# A helical minibinder against Labilibaculum inorganic diphosphatase

A tyrosine stood out on the helical side of the site, its broad ring offering a binder both a nonpolar face and a hydroxyl. It belonged to the target, inorganic diphosphatase from Labilibaculum, whose sequence here may cover only one domain. All structures were computer models, and all effects on binding were predicted from those models rather than measured.

Target sequence: MTYWDILDEFIKSNKLVIDRKKGTTHPKYENMIYPVDYGFIANTKSMDGGGIDIFIGEEKEKKINGIICIADRIKNDSEIKIIYGCSEKEIEVVLYFLNNSDYMKAIFINHDNNS

Starting binder, 67 residues: SKKEKKKLKKEYKELQKKMKKLRKLIKEVQESEDSDSEEGQELWLDLVAEYAEFAQQHMKVQELLAQ

This is the structural model for those sequences.
């Protein structure tokens, strides 16, 4: 049983709640266009007290591509977000978007180390 | 200075104009017949990345104007 197997159990055992659709902007942060669907896994817990966040791409076969580890200078925190069902291009754009300022930086940890 | 603020205000307006046009194009590509194709998805994602770049520049100029 691996770290990835446990995350997969979270996804299989709980509902995925989408609260930001691909292509929409946030009401407060109009400069954010979501490159993929974004939401959380119900009945899980993250650092902010809400569910574990997840980006869900357009790949027909859904699998965990990996996680993003975020360091946020405004919130003074660090958290993870799951990358699920994303193409390489979708992952690239998500990372670009998250790394596009000095207020927040993100690294991607790939599920599949055998490339 | 007055000259620097005037230049920044002009840049701010130009960025807003570019972002508005790009947002319309992003929506049009998303709604197009080719939106589900690999080429359509790649185009859409490229436009979203470009929009993010202009939005960052716009936010930085806005912060400088607020000083």
């Amino acid at each position: 049983m691996t770290y990835w197997d446990i995350l997969d159990e979270f996804i299989k055992s709980n509902k995925l709640v989408i609260d930001r659709k691909k292509g929409t902007t946030h009401p407060k942060y109009e400069n954010m266009i979501y490159p993929v669907d974004y939401g959380f896994i119900a009945n899980t817990k993250s650092m902010d007290g809400g569910g574990i966040d997840i980006f869900i791409g357009e790949e027909k076969e859904k699998k965990i591509n990996g996680i993003i580890c975020i360091a946020d200078r405004i919130k003074n925190d660090s958290e993870i977000k799951i990358i699920y069902g994303c193409s390489e291009k979708e992952i690239e754009v998500v990372l670009y978007f998250l790394n596009n300022s000095d207020y927040m930086k993100a690294i991607f940890i790939n599920h599949d180390n055998n490339s | 200075s007055k000259k620097e603020k005037k230049k920044l205000k002009k840049e701010y307006k130009e960025l807003q104009k570019k972002m508005k046009k790009l947002r319309k194009l992003i929506k049009e590509v998303q709604e197009s017949e080719d939106s589900d194709s690999e080429e359509g998805q790649e185009l859409w994602l490229d436009l979203v990345a470009e929009y993010a770049e202009f939005a960052q520049q716009h936010m930085k100029v806005q912060e400088l104007l607020a000083q």

That tyrosine, Tyr96, shared a target helix with Lys89, Glu90, Val93 and Phe97. Target loops supplied Lys22 to Thr25, Glu30 to Pro35, Glu58, and Asn100 to Tyr103. The binder met this surface mainly with its second helix. Each trial made replacements in the template, meaning the best design so far, and was compared with it.

## The target helix and the Asn100 loop

In trial 1, R23M/A49Y/Q56K made the predicted interaction weaker than the template's. In the template, binder Arg23 had grazed the target's Thr25, Ala49 had rested against its Tyr96, and Gln56 against its Asn100. The variant could not be placed reliably on the target, so the loss could not be traced to any one replacement.

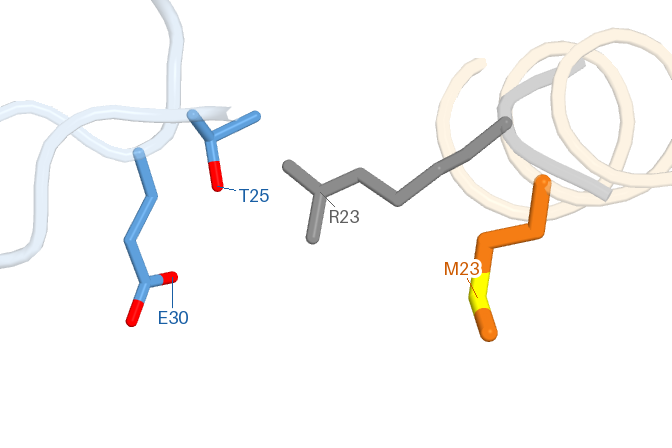
R23M near the target's Thr25 and Glu30, overlaid on the template's pose, with the old side chain gray, the new one orange and target residues blue. Dashes in these pictures mark polar contacts in a single prediction; a bond that most other predictions lack is treated as absent in the text.

In trial 2, L22V/A52L/E53A was predicted to bind far worse. Binder Ala52 had made a backbone hydrogen bond with the target's Asn100, Glu53 had brushed its Tyr96 and Asn100, and Leu22 had no lasting target contact. No dependable complex emerged, and the old contacts did not explain so large a drop.

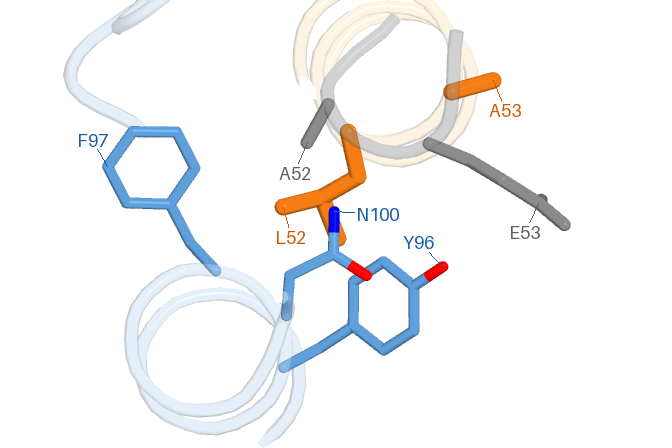
A52L and E53A overlaid on the template's pose, by the target's Tyr96, Phe97 and Asn100.

In trial 3, modeling suggested that E42V/L45R/Q56M loosened binding. Binder Leu45 had lain against the target's Lys89, Glu90 and Val93, with Glu42 just reaching Lys89 and Gln56 meeting Asn100. The new pose was uncertain. Removing an acid and adding an arginine beside a target lysine may have been unfavorable, though neither change was tested alone.

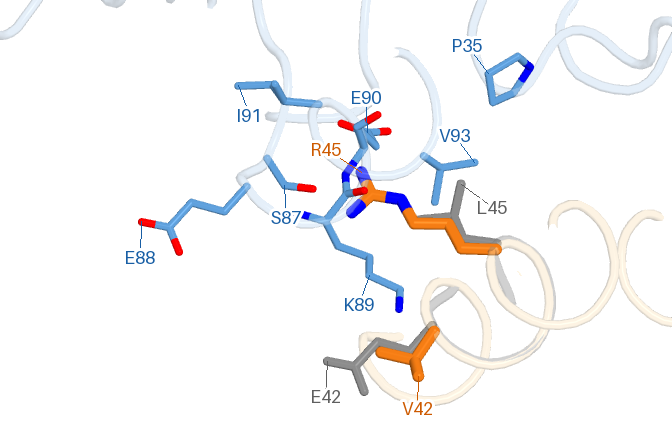
L45R and E42V overlaid on the template's pose, near the target's Lys89, Glu90 and Val93.

In trial 4, A52L/A55G/Q56H appeared in the model to make the binder more potent at binding, and it became the template. Where Ala52 had offered a backbone hydrogen bond, binder Leu52 nestled against the target's Met32, Tyr96 and Phe97, a nonpolar patch well suited to leucine. His56 kept the contact with the target's Asn100 and added a hydrogen bond to its backbone. Gly55 skimmed the target's Asn31 and Asn100, and binder Met19 gained contact with Asn31.

Filling the patch was a plausible contribution, but A52L had also been part of trial 2, so the credit belonged to the combination.

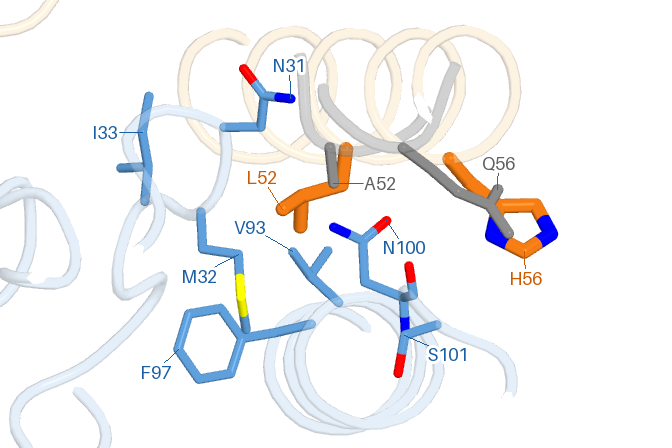
A52L and Q56H among the target's Met32, Ile33, Phe97 and Asn100.

## The Glu30 to Pro35 loop and the helix beside it

In trial 5, the prediction for Y51M was far poorer binding. Binder Tyr51 had set its ring against the target's Asn31 and Ile33 and hydrogen-bonded to the backbone of Glu30. With methionine there, the binder had no trustworthy placement. This single replacement showed that the position mattered, probably because a flexible chain supplied neither the flat ring nor the hydroxyl.

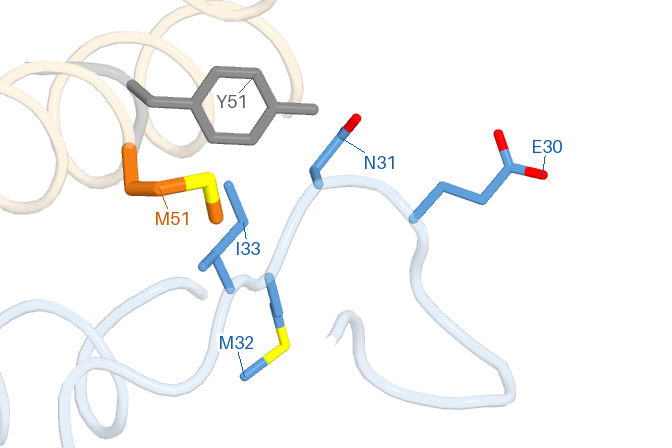
Y51M overlaid on the template's pose, beside the target's Glu30, Asn31 and Ile33.

In trial 6, V48A/E53V/Q57R left the computed interaction neither stronger nor weaker, and it was not kept. Binder Val48 had sat against the target's Ile33 and Pro35, whereas the shorter alanine only grazed Ile33. Val53 gained contact with the target's Tyr96, and binder Ile26 and Leu52 closed on Ile33. Position 57 stayed clear of the target. Small nonpolar gains may have offset a small loss.

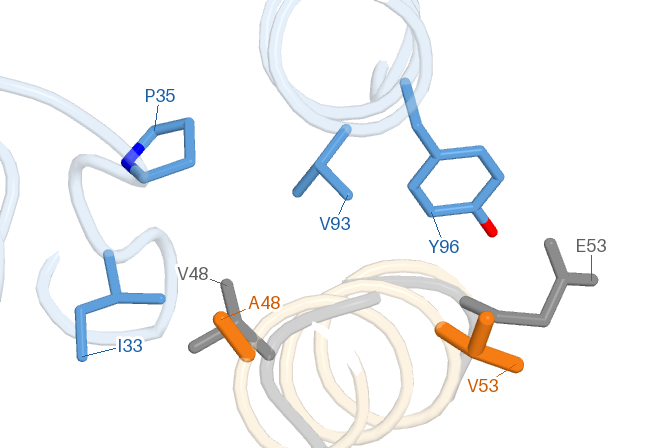
V48A and E53V with the target's Ile33, Pro35, Val93 and Tyr96.

In trial 7, R23V/L45F/Y51E was expected to bind far worse than the template. It replaced binder Arg23, then against the target's Thr25, along with Leu45 at the target helix and Tyr51 at the loop. The modeled arrangement was unreliable. Losing the tyrosine might have been enough, given trial 5, and glutamate also brought negative charge toward the target's Glu30.

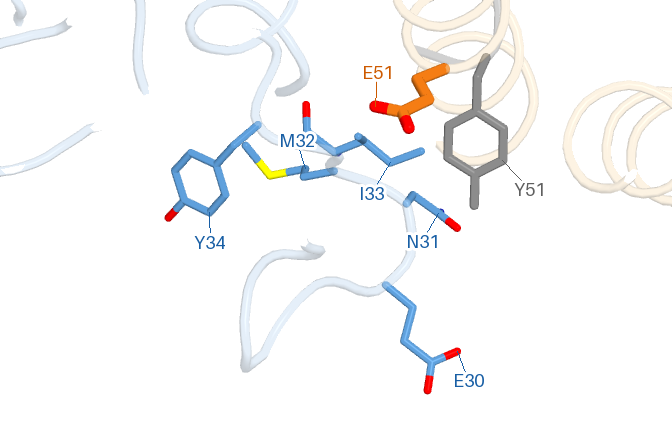
Y51E overlaid on the template's pose, facing the target's Glu30 to Tyr34.

In trial 8, the model suggested that D46Q/A49M/L52W loosened binding greatly. Binder Asp46 had formed a salt bridge with the target's Lys89, Ala49 had met its Val93 and Tyr96, and Leu52 had occupied the patch at Phe97. No convincing pose remained. Glutamine lacked the charge for the bridge, and tryptophan may have been too bulky for the patch, but these effects could not be separated.

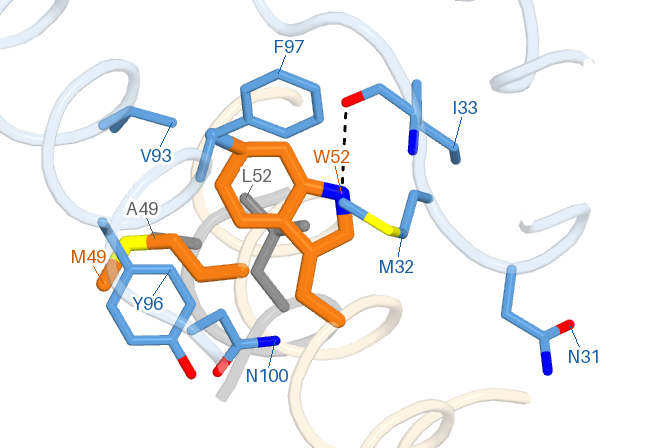
L52W and A49M near the target's Met32, Val93, Tyr96 and Phe97.

## Around Lys89 and across to Phe97

In trial 9, M19L/L45R/H56L appeared to leave the binder far less potent in predicted binding. Binder Met19 had touched the target's Asn31, His56 had hydrogen-bonded to the backbone of its Asn100, and Leu45 had covered its Val93. The variant's position was unresolved. A leucine side chain could not supply the histidine's hydrogen bond, and arginine at 45 again put a charge on a partly nonpolar surface.

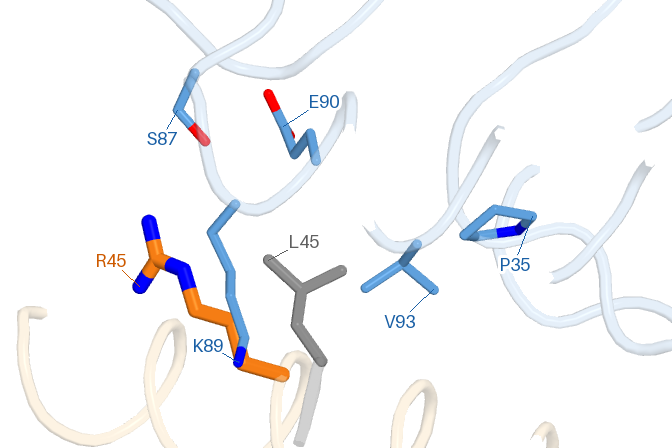
L45R overlaid on the template's pose, against the target's Lys89, Glu90 and Val93.

In trial 10, calculations on D46P/Y51F/M59P suggested far poorer binding. Binder Asp46 had paired with the target's Lys89, Tyr51 had bonded to the backbone of its Glu30, and Met59 had leaned on its Ser101. No credible complex was found. Besides removing the acid and the hydroxyl, the trial put prolines into the binder's main contact helix, which they probably disrupted.

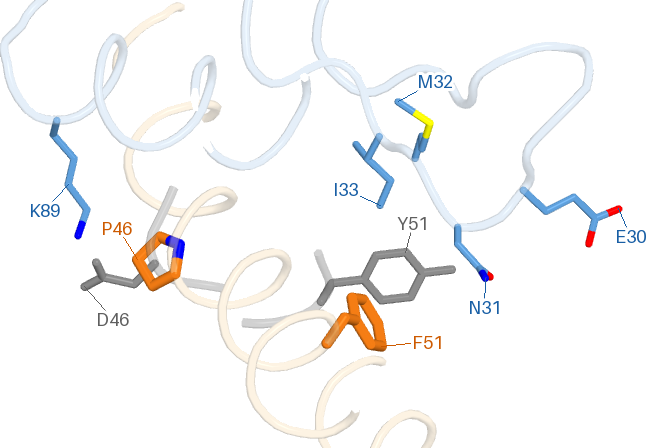
Y51F and D46P overlaid on the template's pose, with the target's Glu30, Ile33 and Lys89.

In trial 11, I26L/Q41R/D46Y made the predicted interaction much weaker. Binder Ile26 had lightly touched the target's Ile33, Gln41 had hydrogen-bonded to its Lys22, and Asp46 had bridged to its Lys89. The variant gave no reliable geometry. Loss of the salt bridge was a possible cause shared with trials 8 and 10.

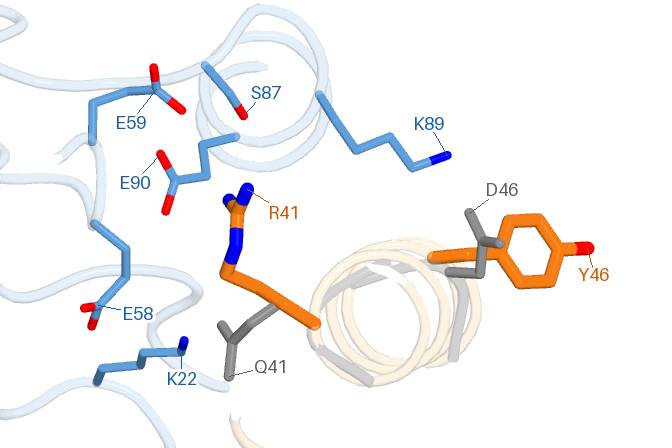
D46Y and Q41R overlaid on the template's pose, near the target's Lys22, Glu58 and Lys89.

In trial 12, R23K/D46N/Y51F was computed to bind far worse, and its placement was doubtful. All the replacements were conservative. Lysine kept the charge of binder Arg23 by the target's Thr25, but asparagine removed the charge facing Lys89, and phenylalanine removed the hydroxyl facing Glu30. The result suggested that similar shapes were not enough, without showing which group mattered most.

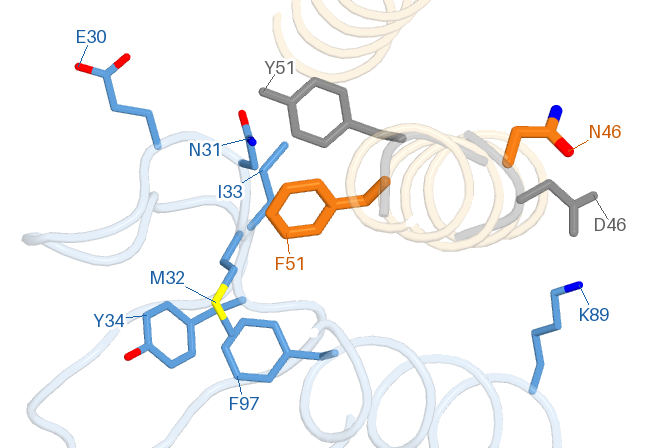
Y51F and D46N overlaid on the template's pose, by the target's Glu30, Asn31, Ile33 and Lys89.

In trial 13, modeling indicated that R23K/L52I/H58N loosened binding sharply. Binder Arg23 had met the target's Thr25, His58 had brushed its Asn31, and Leu52 had fitted against its Met32, Tyr96 and Phe97. The new complex could not be trusted. Isoleucine branches closer to the backbone than leucine and may have fitted the patch poorly, although R23K had also appeared in the previous trial and remained a suspect.

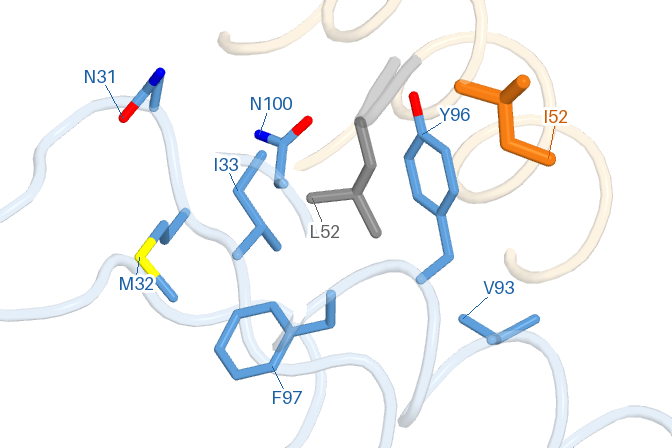
L52I among the target's Met32, Ile33, Tyr96 and Phe97.

## The Gly23 and Pro35 corner

In trial 14, W44Y appeared to make the binder more potent in the modeled interaction, and it became the template. Binder Trp44 had lain against the target's Lys22, Gly23 and Pro35. Tyrosine kept those contacts and added hydrogen bonds to the backbone of Gly23, Tyr34 and Pro35. The gain belonged to this lone replacement, probably because its hydroxyl could engage exposed loop backbone while its ring preserved the packing.

Elsewhere, binder Glu42 formed a salt bridge with the target's Lys89, Leu52 made a backbone hydrogen bond with Asn100, and Ala49 eased away from Val93.

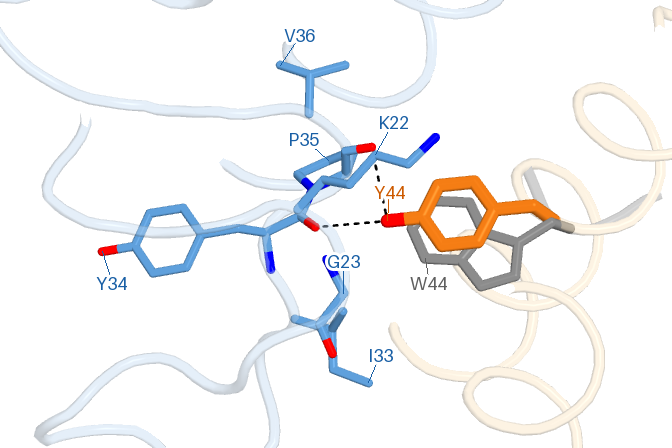
W44Y beside the target's Lys22, Gly23, Tyr34 and Pro35.

## The Tyr96 face and the charged rim

In trial 15, the prediction for Q41R/A49Y/Q57R was better binding, and it became the template. Binder Ala49 had by then only skimmed the target's Val93 and Tyr96, and the larger tyrosine settled against both. Arg41 made fuller contact with the target's Glu58 than glutamine had, a sensible pairing of charges, though no salt bridge was seen. Arg57 made no lasting contact, and binder Glu53 lost a hydrogen bond to Tyr96.

No single replacement could take the credit. A49Y and Q41R had each appeared in a poorer variant, so their value may have depended on the surrounding residues.

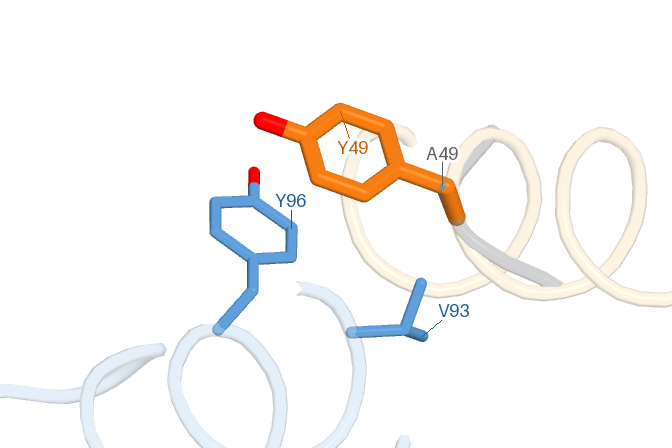
A49Y next to the target's Val93 and Tyr96.

In trial 16, Y49M left the predicted interaction about as strong as before, and the template stood. Binder Met49 covered the target's Val93 and Tyr96 just as the tyrosine had. The position therefore seemed to need no ring or hydroxyl, provided a nonpolar side chain reached that surface.

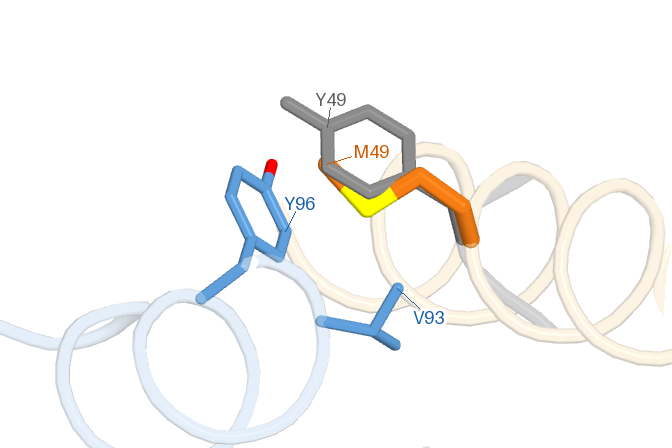
Y49M next to the target's Val93 and Tyr96.

In trial 17, K27R/E42D/H58Q was predicted to bind about equally well, and it was not kept. Binder Glu42 had only grazed the target's Lys89 in this template, while Asp42 lay against it with a salt bridge and a backbone hydrogen bond. Position 27 stayed off the target, and position 58 traded a faint contact with Glu30 for one with Asn31. The added bonds did not explain the flat result, though exposed charge pairs often gain little over their interactions with water.

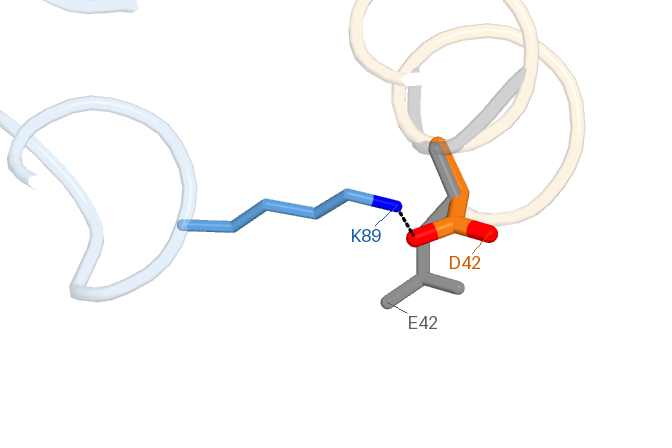
E42D beside the target's Lys89.

## The whole interface

The best design came from trial 15 and carried Q41R/W44Y/A49Y/A52L/A55G/Q56H/Q57R. It was predicted to bind far better than the starting binder, with a confidently modeled interface.

Final binder: SKKEKKKLKKEYKELQKKMKKLRKLIKEVQESEDSDSEEGRELYLDLVYEYLEFGHRHMKVQELLAQ

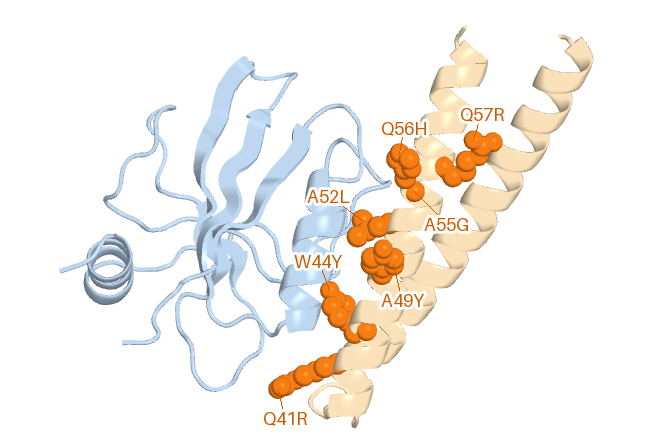
The final complex, with the target pale blue, the binder pale orange and side chains that differ from the start as orange spheres.

The predictions favored tyrosines at binder positions 44 and 51, each laying a ring against a target loop and hydrogen-bonding to its backbone. These had the clearest support, since both positions were tested alone. Along the target helix, the favored side chains were leucine at 45 against Val93, tyrosine or methionine at 49 against Val93 and Tyr96, and leucine at 52 against Ile33, Tyr96 and Phe97.

Around that core, the models favored keeping binder Asp46 opposite the target's Lys89, His56 by Asn100 and Arg41 by Glu58, though all were tested only in combinations. Binder positions 27, 42, 48, 53, 57 and 58 each accepted a replacement as part of a group with no predicted loss.

The predictions argued most directly against giving up Tyr51. With less certainty, they also argued against removing the charge at 46, replacing Arg23, putting arginine or phenylalanine at 45, putting tryptophan or isoleucine at 52, and introducing proline into the contact helix.